# A nanobody against a Bacteroidota carboxypeptidase-like regulatory domain

Target sequence: MQTKRLTCFQLGLLTLALSFSSNLKADPGLTSTTQKPETTHAVASTDLKGVVSDETTSEPLAGVAMQYNGKTYYSDLEGKFSLPVGKSKSGNVNVTLISYQAQQLDLKTAPSGEWKITLKPH

Starting nanobody: EVQLVESGGGLVQAGESLRLSCAASGSTADPILMGWYRQPPGKQREGVAAIYLPGLIIYAESVKGRFAISKANAKNTVYLQMNSLRPEDTAVYYCKVRWGLRSYWGQGTQVTVSS

Structure prediction before any mutation:
Amino acid sequence: MQTKRLTCFQLGLLTLALSFSSNLKADPGLTSTTQKPETTHAVASTDLKGVVSDETTSEPLAGVAMQYNGKTYYSDLEGKFSLPVGKSKSGNVNVTLISYQAQQLDLKTAPSGEWKITLKPH
Amino acid sequence: EVQLVESGGGLVQAGESLRLSCAASGSTADPILMGWYRQPPGKQREGVAAIYLPGLIIYAESVKGRFAISKANAKNTVYLQMNSLRPEDTAVYYCKVRWGLRSYWGQGTQVTVSS
């Protein structure tokens, strides 16, 4: 194994597909279980969850700053984020990352499920 | 051409420590992200730790308090100090560096932790 250019061996292709597919599947299950110790599904989450990715490559983007209600939240190492929007679901989120166009998103337009956000490169 | 050279992996006993390093070359710009991901046997690659501009550090929950990431800007090198290693830390560890809009991955270094 010698090539070190742009490739980790099978990792480039495999990692892109496998790592990112977990983002799509994990959200429904994890969202349901994060809040209360109750055994039923009656646990409601007030957090708005999603994933941020590069619009062109679909690469999940870690460290994306999301400014909401005077606080900044960051996407994690898999591009996932959680915003404590509560019942109001009102206001705007400013989404920023170096080398990407900033976005301001209205929480009223957020989908009922996982919010998939893409950032455009400059 | 960007090149990432990882080193420091190996076989250790549970409770021991290892230090990984990743030397990045081929770009004069400061990286936006330098970090580590790992792929445990039979599982998907997962994030471990990363440093983002302007200095934000993020750890996976499973490694907080045990692992420490740092970088040496003059050498374009990122380090992962892994303390109190556990068998579940067994994985191929990959360096990731992002310059501008491009992400680059190292070839991986095996870390095996036996009980």

The target is a carboxypeptidase-like regulatory domain-containing protein from Bacteroidota. Its site includes strand residues D54, G63, Y74 and S75 and loop residues E59, A62, L77, E78, L97 to Y100, and P121. Numbering is sequential along each chain, with no antibody scheme.

All structures and binding outcomes here are computed, and none is measured. Each round makes substitutions in the running best and is compared with it.

## CDR2 and the flanking loops

Q: Is the A50M, I58L variant predicted to be the better binder?

A: No, it is predicted worse. In CDR2, A50 only grazes target L77, whereas M50 packs against target A62 and L77. L58 keeps isoleucine's contact with target L77. The pose shifts, so the longer methionine may be crowding the interface, though the pair does not isolate it.

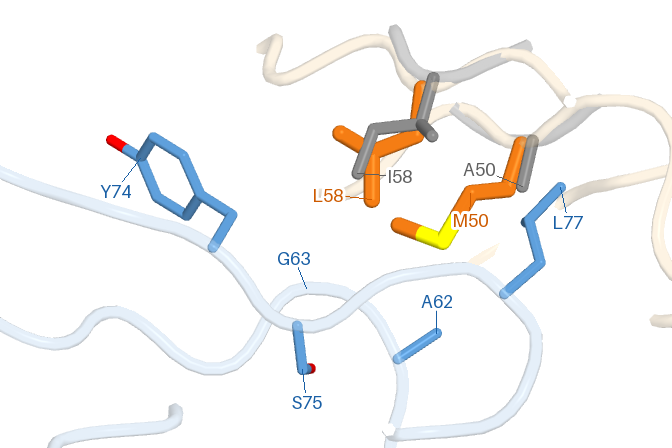
A50M and I58L near target A62 and L77, with old side chains gray, new ones orange and target residues blue. In every panel, a dashed line is a polar contact in that particular model; the text goes by what most predictions agree on, which may be fewer bonds.

Q: How would you characterise the effect of A50L with G100N on binding?

A: Unfavourable: predicted binding suffers. L50 packs on target L77, and CDR3 position 100 goes from brushing target S99 to brushing P121. In the shifted pose, binder I58 gains target A62 and G63, but binder I32 leaves target I98. Framework Y37 and G47 also lose their hydrogen bonds to target L77 and E78, plausibly a poor trade.

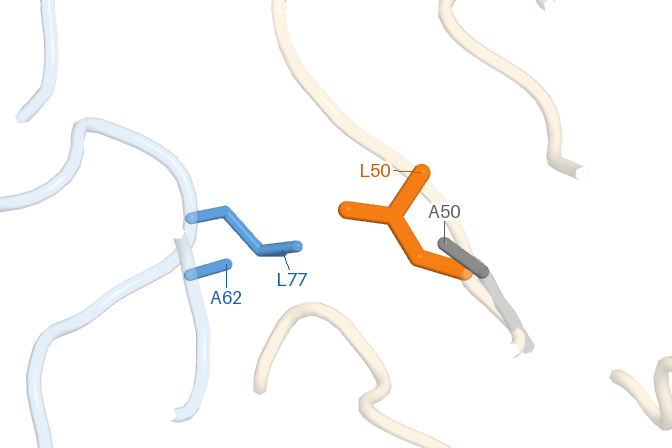
A50L beside target A62 and L77, with the old binder laid onto the new pose.

Q: What happens to binding when the binder carries A29S and L101T?

A: Predicted binding improves, and this becomes the running best. CDR1 position 29 has no steady contact either way. In CDR3, the smaller, more polar T101 packs on target S99, Y100 and P121 as leucine did. The pose shifts and binder R98 loses its salt bridge to target D54, so the contacts do not explain the gain.

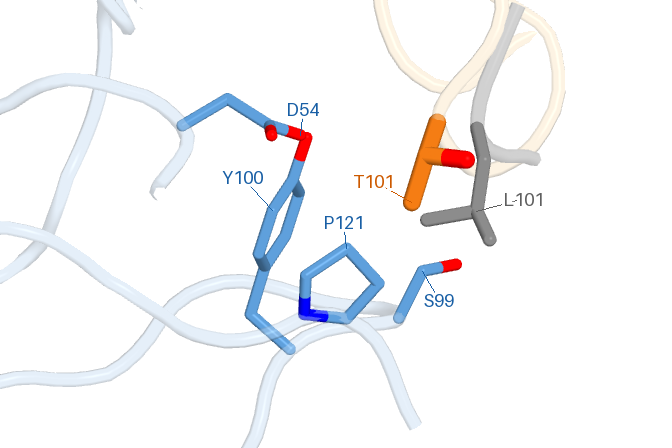
L101T against target S99, Y100 and P121, with the old binder laid onto the new pose.

## The charged residues of CDR3

Q: Is the K96H, R98W variant worth pursuing for binding?

A: No, it is predicted to bind far worse. In the running best, K96 forms a salt bridge with target E59, while R98 just touches target L61 and Y100. The variant has no reliable pose. Histidine is mostly uncharged and tryptophan is bulky, so either could be responsible.

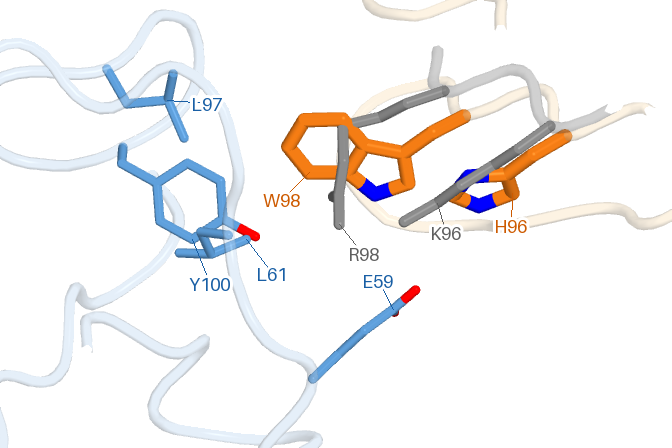
K96H and R98W near target E59, L61 and Y100.

Q: Is K96R with R98F affinity-enhancing, affinity-reducing or affinity-neutral?

A: Strongly affinity-reducing, as modelled. R96 keeps the salt bridge to target E59, and F98 packs on target L61 and Y100 in a shifted pose. The contacts do not account for the drop, but both pairs that put an aromatic ring at binder position 98 fare badly.

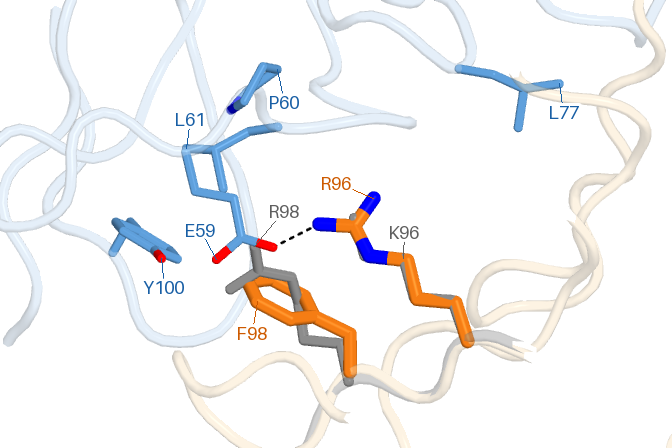
K96R and R98F near target E59, L61 and Y100, with the old binder laid onto the new pose.

## The surfaces facing target L77 and E59

Q: Does I57W with I58K improve or worsen binding?

A: It worsens predicted binding. In CDR2, I57 has no steady contact and I58 packs on target L77. The variant docks differently: W57 lies on target S32 and T33, while K58 pairs with target E38 and packs on D76 and L77. These gains apparently fail to make up for leaving the earlier pose.

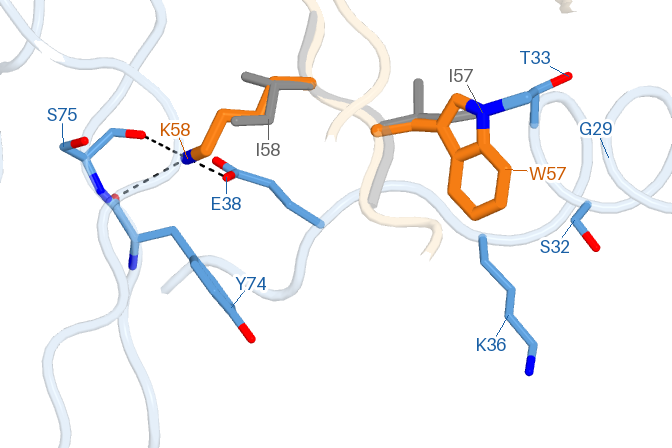
I57W and I58K with target S32, T33 and E38, the old binder laid onto the new pose.

Q: Is the Y59H, S103R variant predicted to be the better binder?

A: No, it is predicted far worse. Binder Y59, in CDR2, grazes target L77, and histidine there has no steady contact. In CDR3, S103 trades its hydrogen bond to target E59 for arginine's salt bridge and packing, and the pose shifts. A long cation may fit poorly where binder K96 already pairs with that acid, though Y59H could also be responsible.

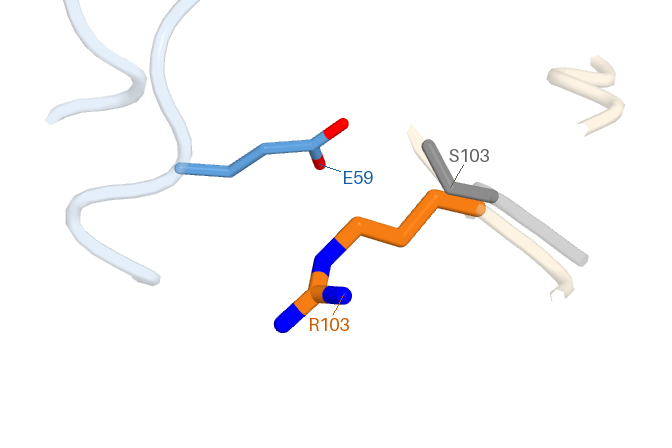
S103R beside target E59.

Q: What is the effect of A50F on binding?

A: Very unfavourable in the prediction. Alanine's light touch on target L77 gives way to a variant with no dependable pose. This lone substitution, together with the methionine and leucine results, suggests that position 50 has little spare room.

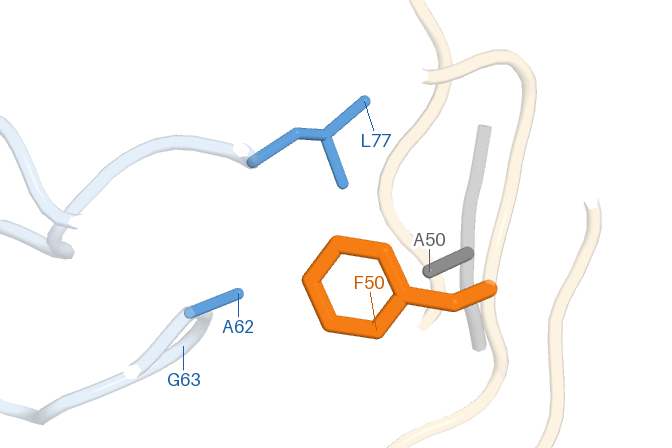
A50F near target A62, G63 and L77.

Q: What happens to binding when the binder carries I58L?

A: Predicted binding stays about level, and I58 is retained. Both isomers offer a hydrophobic surface to target L77, although the pose shifts. This points to A50M as the likelier cause of the first round's loss.

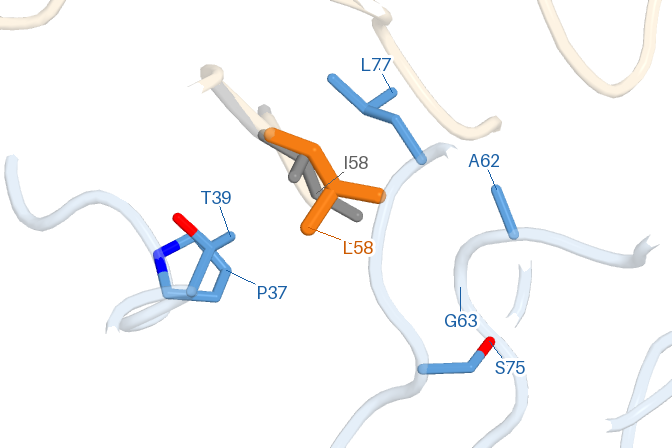
I58L beside target L77, with the old binder laid onto the new pose.

Q: Is the L56I, R98E variant worth pursuing?

A: No, its predicted binding is far worse. L56 in CDR2 packs on target Y74, and R98 lightly touches target L61 and Y100, but the variant cannot be placed with confidence. Glutamate near the target's acidic D54 and E59 may be repelled, though L56I is not tested separately.

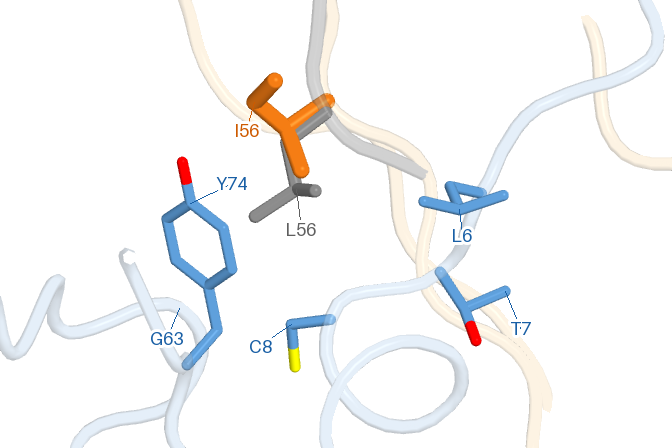
L56I near target G63 and Y74, with the variant laid onto the earlier pose.

## The hydrophobic contacts of the CDRs

Q: Is G55Y with T101L affinity-enhancing, affinity-reducing or affinity-neutral?

A: Affinity-reducing, by prediction. CDR2 position 55 makes no steady contact as either residue. L101 keeps target Y100 and P121 but loses S99, while binder L56 gains target G63 as the pose shifts. Either restoring leucine or losing glycine's flexibility could explain the decline.

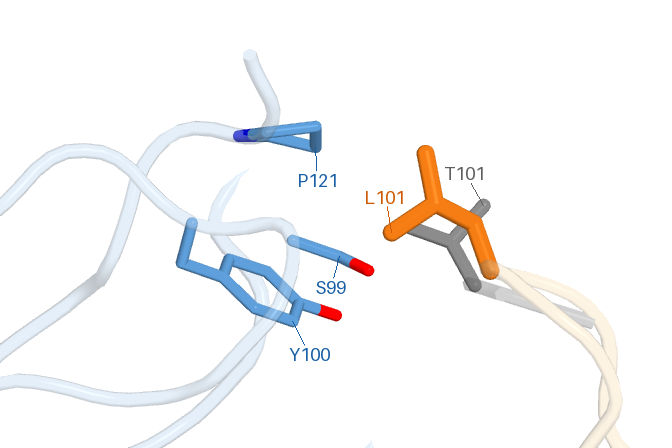
T101L by target S99, Y100 and P121, with the old binder laid onto the new pose.

Q: Does Y52F improve or worsen binding?

A: It improves predicted binding and joins the running best. Both rings at this CDR2 position pack on target A62 and G63, though the pose shifts. Only a hydroxyl is removed, suggesting that this small, largely nonpolar patch has no use for it.

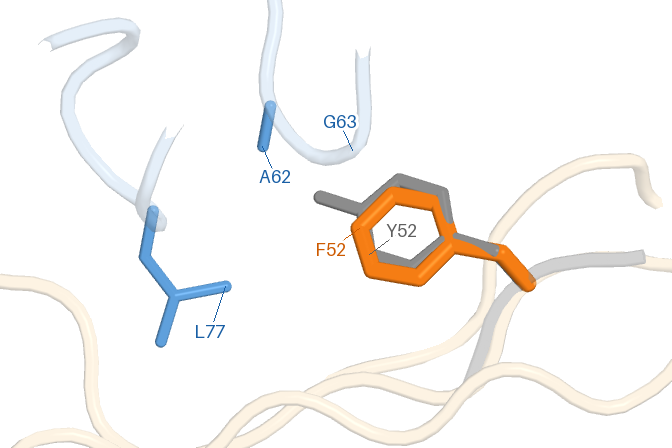
Y52F against target A62 and G63, with the old binder laid onto the new pose.

Q: Is the I32V, L33M variant predicted to be the better binder?

A: Yes, it is predicted better, and both CDR1 substitutions are carried forward. The shorter V32 still packs on target I98, while M33 gives up leucine's faint contact with target A62. These contacts neither explain the gain nor show which substitution supplies it.

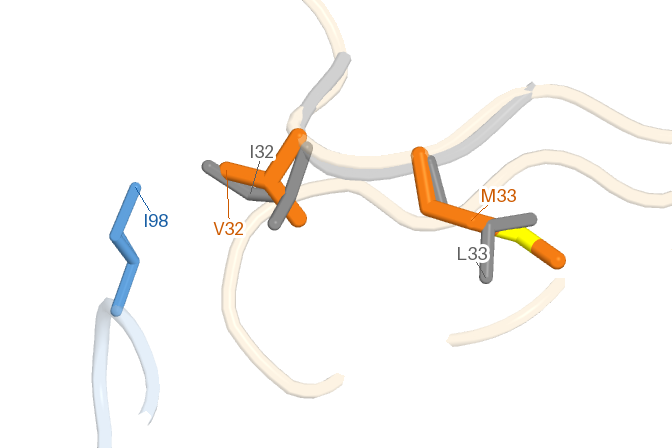
I32V and L33M near target I98, with the old binder laid onto the new pose.

## CDR3 position 103 and the CDR2 face

Q: How would you characterise the effect of S103V?

A: Neutral: predicted binding is about the same, and serine stays. Valine packs against target E59 instead of hydrogen bonding to it, and binder R98 gains target L97 in the shifted pose. The hydrogen bond seems replaceable.

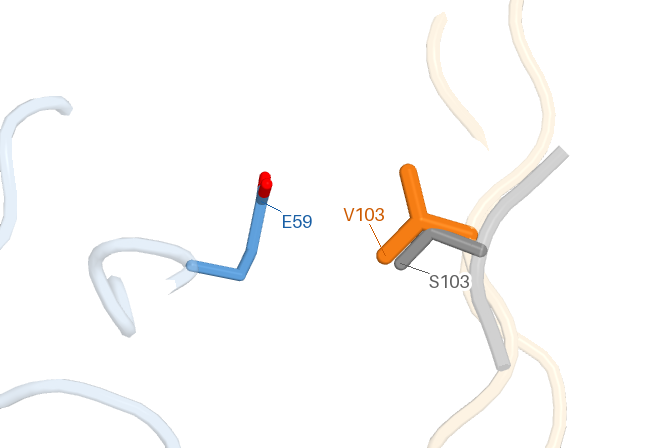
S103V beside target E59.

Q: What happens to binding when the binder carries F52L and I58L?

A: Predicted binding stays roughly level, so neither is kept. L52 only skims target A62 and G63, where phenylalanine packed. As the pose shifts, binder L58 adds target A62 to its L77 contact and binder L56 reaches target G63, perhaps compensating for the missing ring.

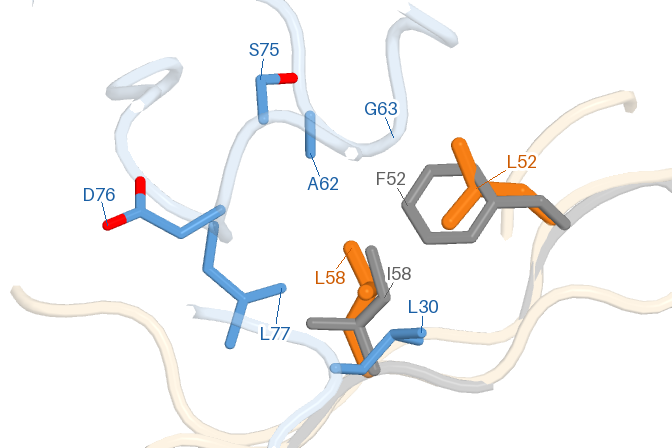
F52L and I58L near target A62, G63 and L77, with the old binder laid onto the new pose.

Q: Is the I58L, S103T variant worth pursuing?

A: Not for binding, which is predicted to be much the same. L58 adds target D76 to its L77 contact in a shifted pose. T103 keeps the hydrogen bond to target E59 and also packs against it. These conservative substitutions add contacts without evident benefit.

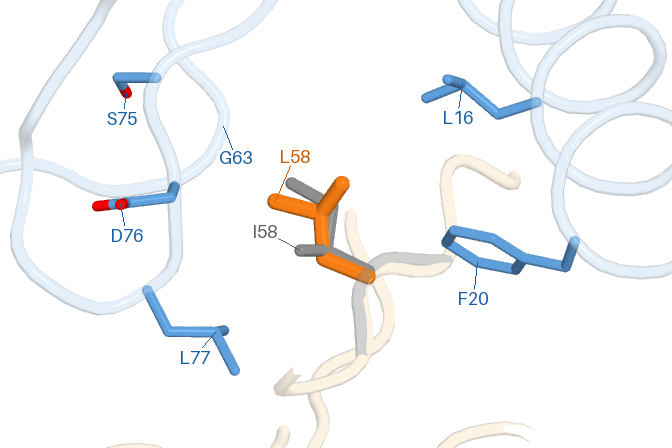
I58L near target D76 and L77, with the old binder laid onto the new pose.

Q: Is T101Y with S103V affinity-enhancing, affinity-reducing or affinity-neutral?

A: Affinity-neutral in the model, so neither is adopted. Y101 packs on target Y100 and P121 but loses S99. V103 again swaps the hydrogen bond to target E59 for packing, and binder R98 gains target L97. Position 101 appears to tolerate a large ring, and its contact with target S99 looks dispensable.

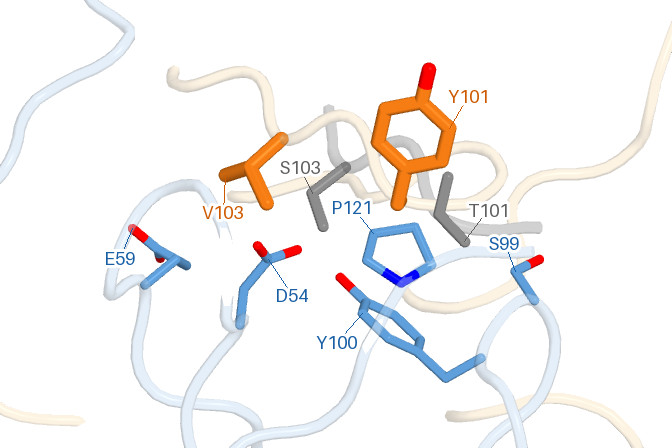
T101Y and S103V with target E59, S99, Y100 and P121.

Q: Does S103P improve or worsen binding?

A: Neither; it is predicted neutral and is not kept. Proline has no hydroxyl to offer target E59 and packs against it instead, further evidence that a compact side chain is enough here.

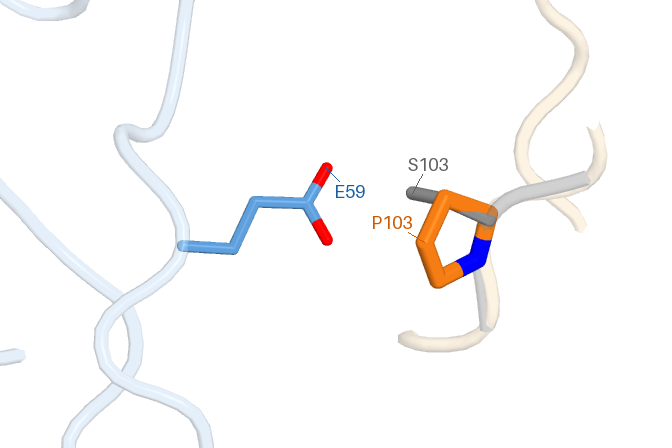
S103P beside target E59.

## What this target wants

The best design carries A29S, I32V, L33M, Y52F and L101T. It is predicted to bind far better than the starting nanobody, with a confidently modelled interface.

Final sequence: EVQLVESGGGLVQAGESLRLSCAASGSTSDPVMMGWYRQPPGKQREGVAAIFLPGLIIYAESVKGRFAISKANAKNTVYLQMNSLRPEDTAVYYCKVRWGTRSYWGQGTQVTVSS

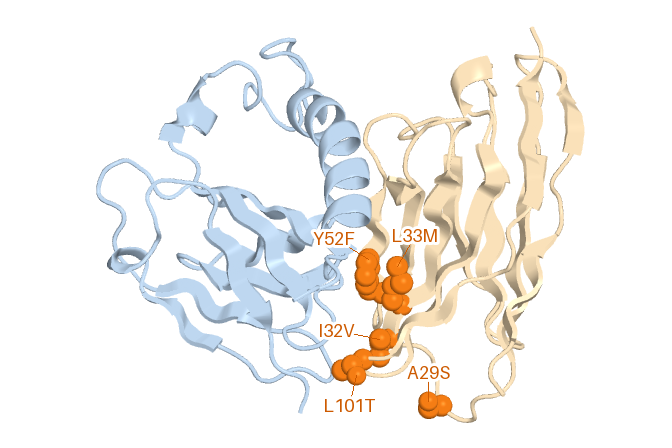
The final complex, with the target pale blue, the binder pale orange and side chains that differ from the start as orange spheres.

The predictions favour a hydrophobic CDR2 face: F52 on target A62 and G63, L56 on target Y74, and isoleucine or leucine at 58 on target L77. Phenylalanine is preferred to tyrosine at 52. Binder V32 covers target I98, and T101 rests on target S99, Y100 and P121.

Polar contacts complete the modelled interface. Framework Y37 hydrogen bonds to the backbone of target L77, the backbone of binder G47 bonds to target E78, and binder K96 pairs with target E59. Beside that acid, binder position 103 accepts serine, threonine, valine or proline.

The predictions argue against enlarging binder A50. They also discourage aromatic or acidic replacements for R98, lysine at 58 and arginine at 103, although each of these appears only alongside another substitution. Overall, they favour modest changes that preserve the existing contacts over larger side chains that add new ones.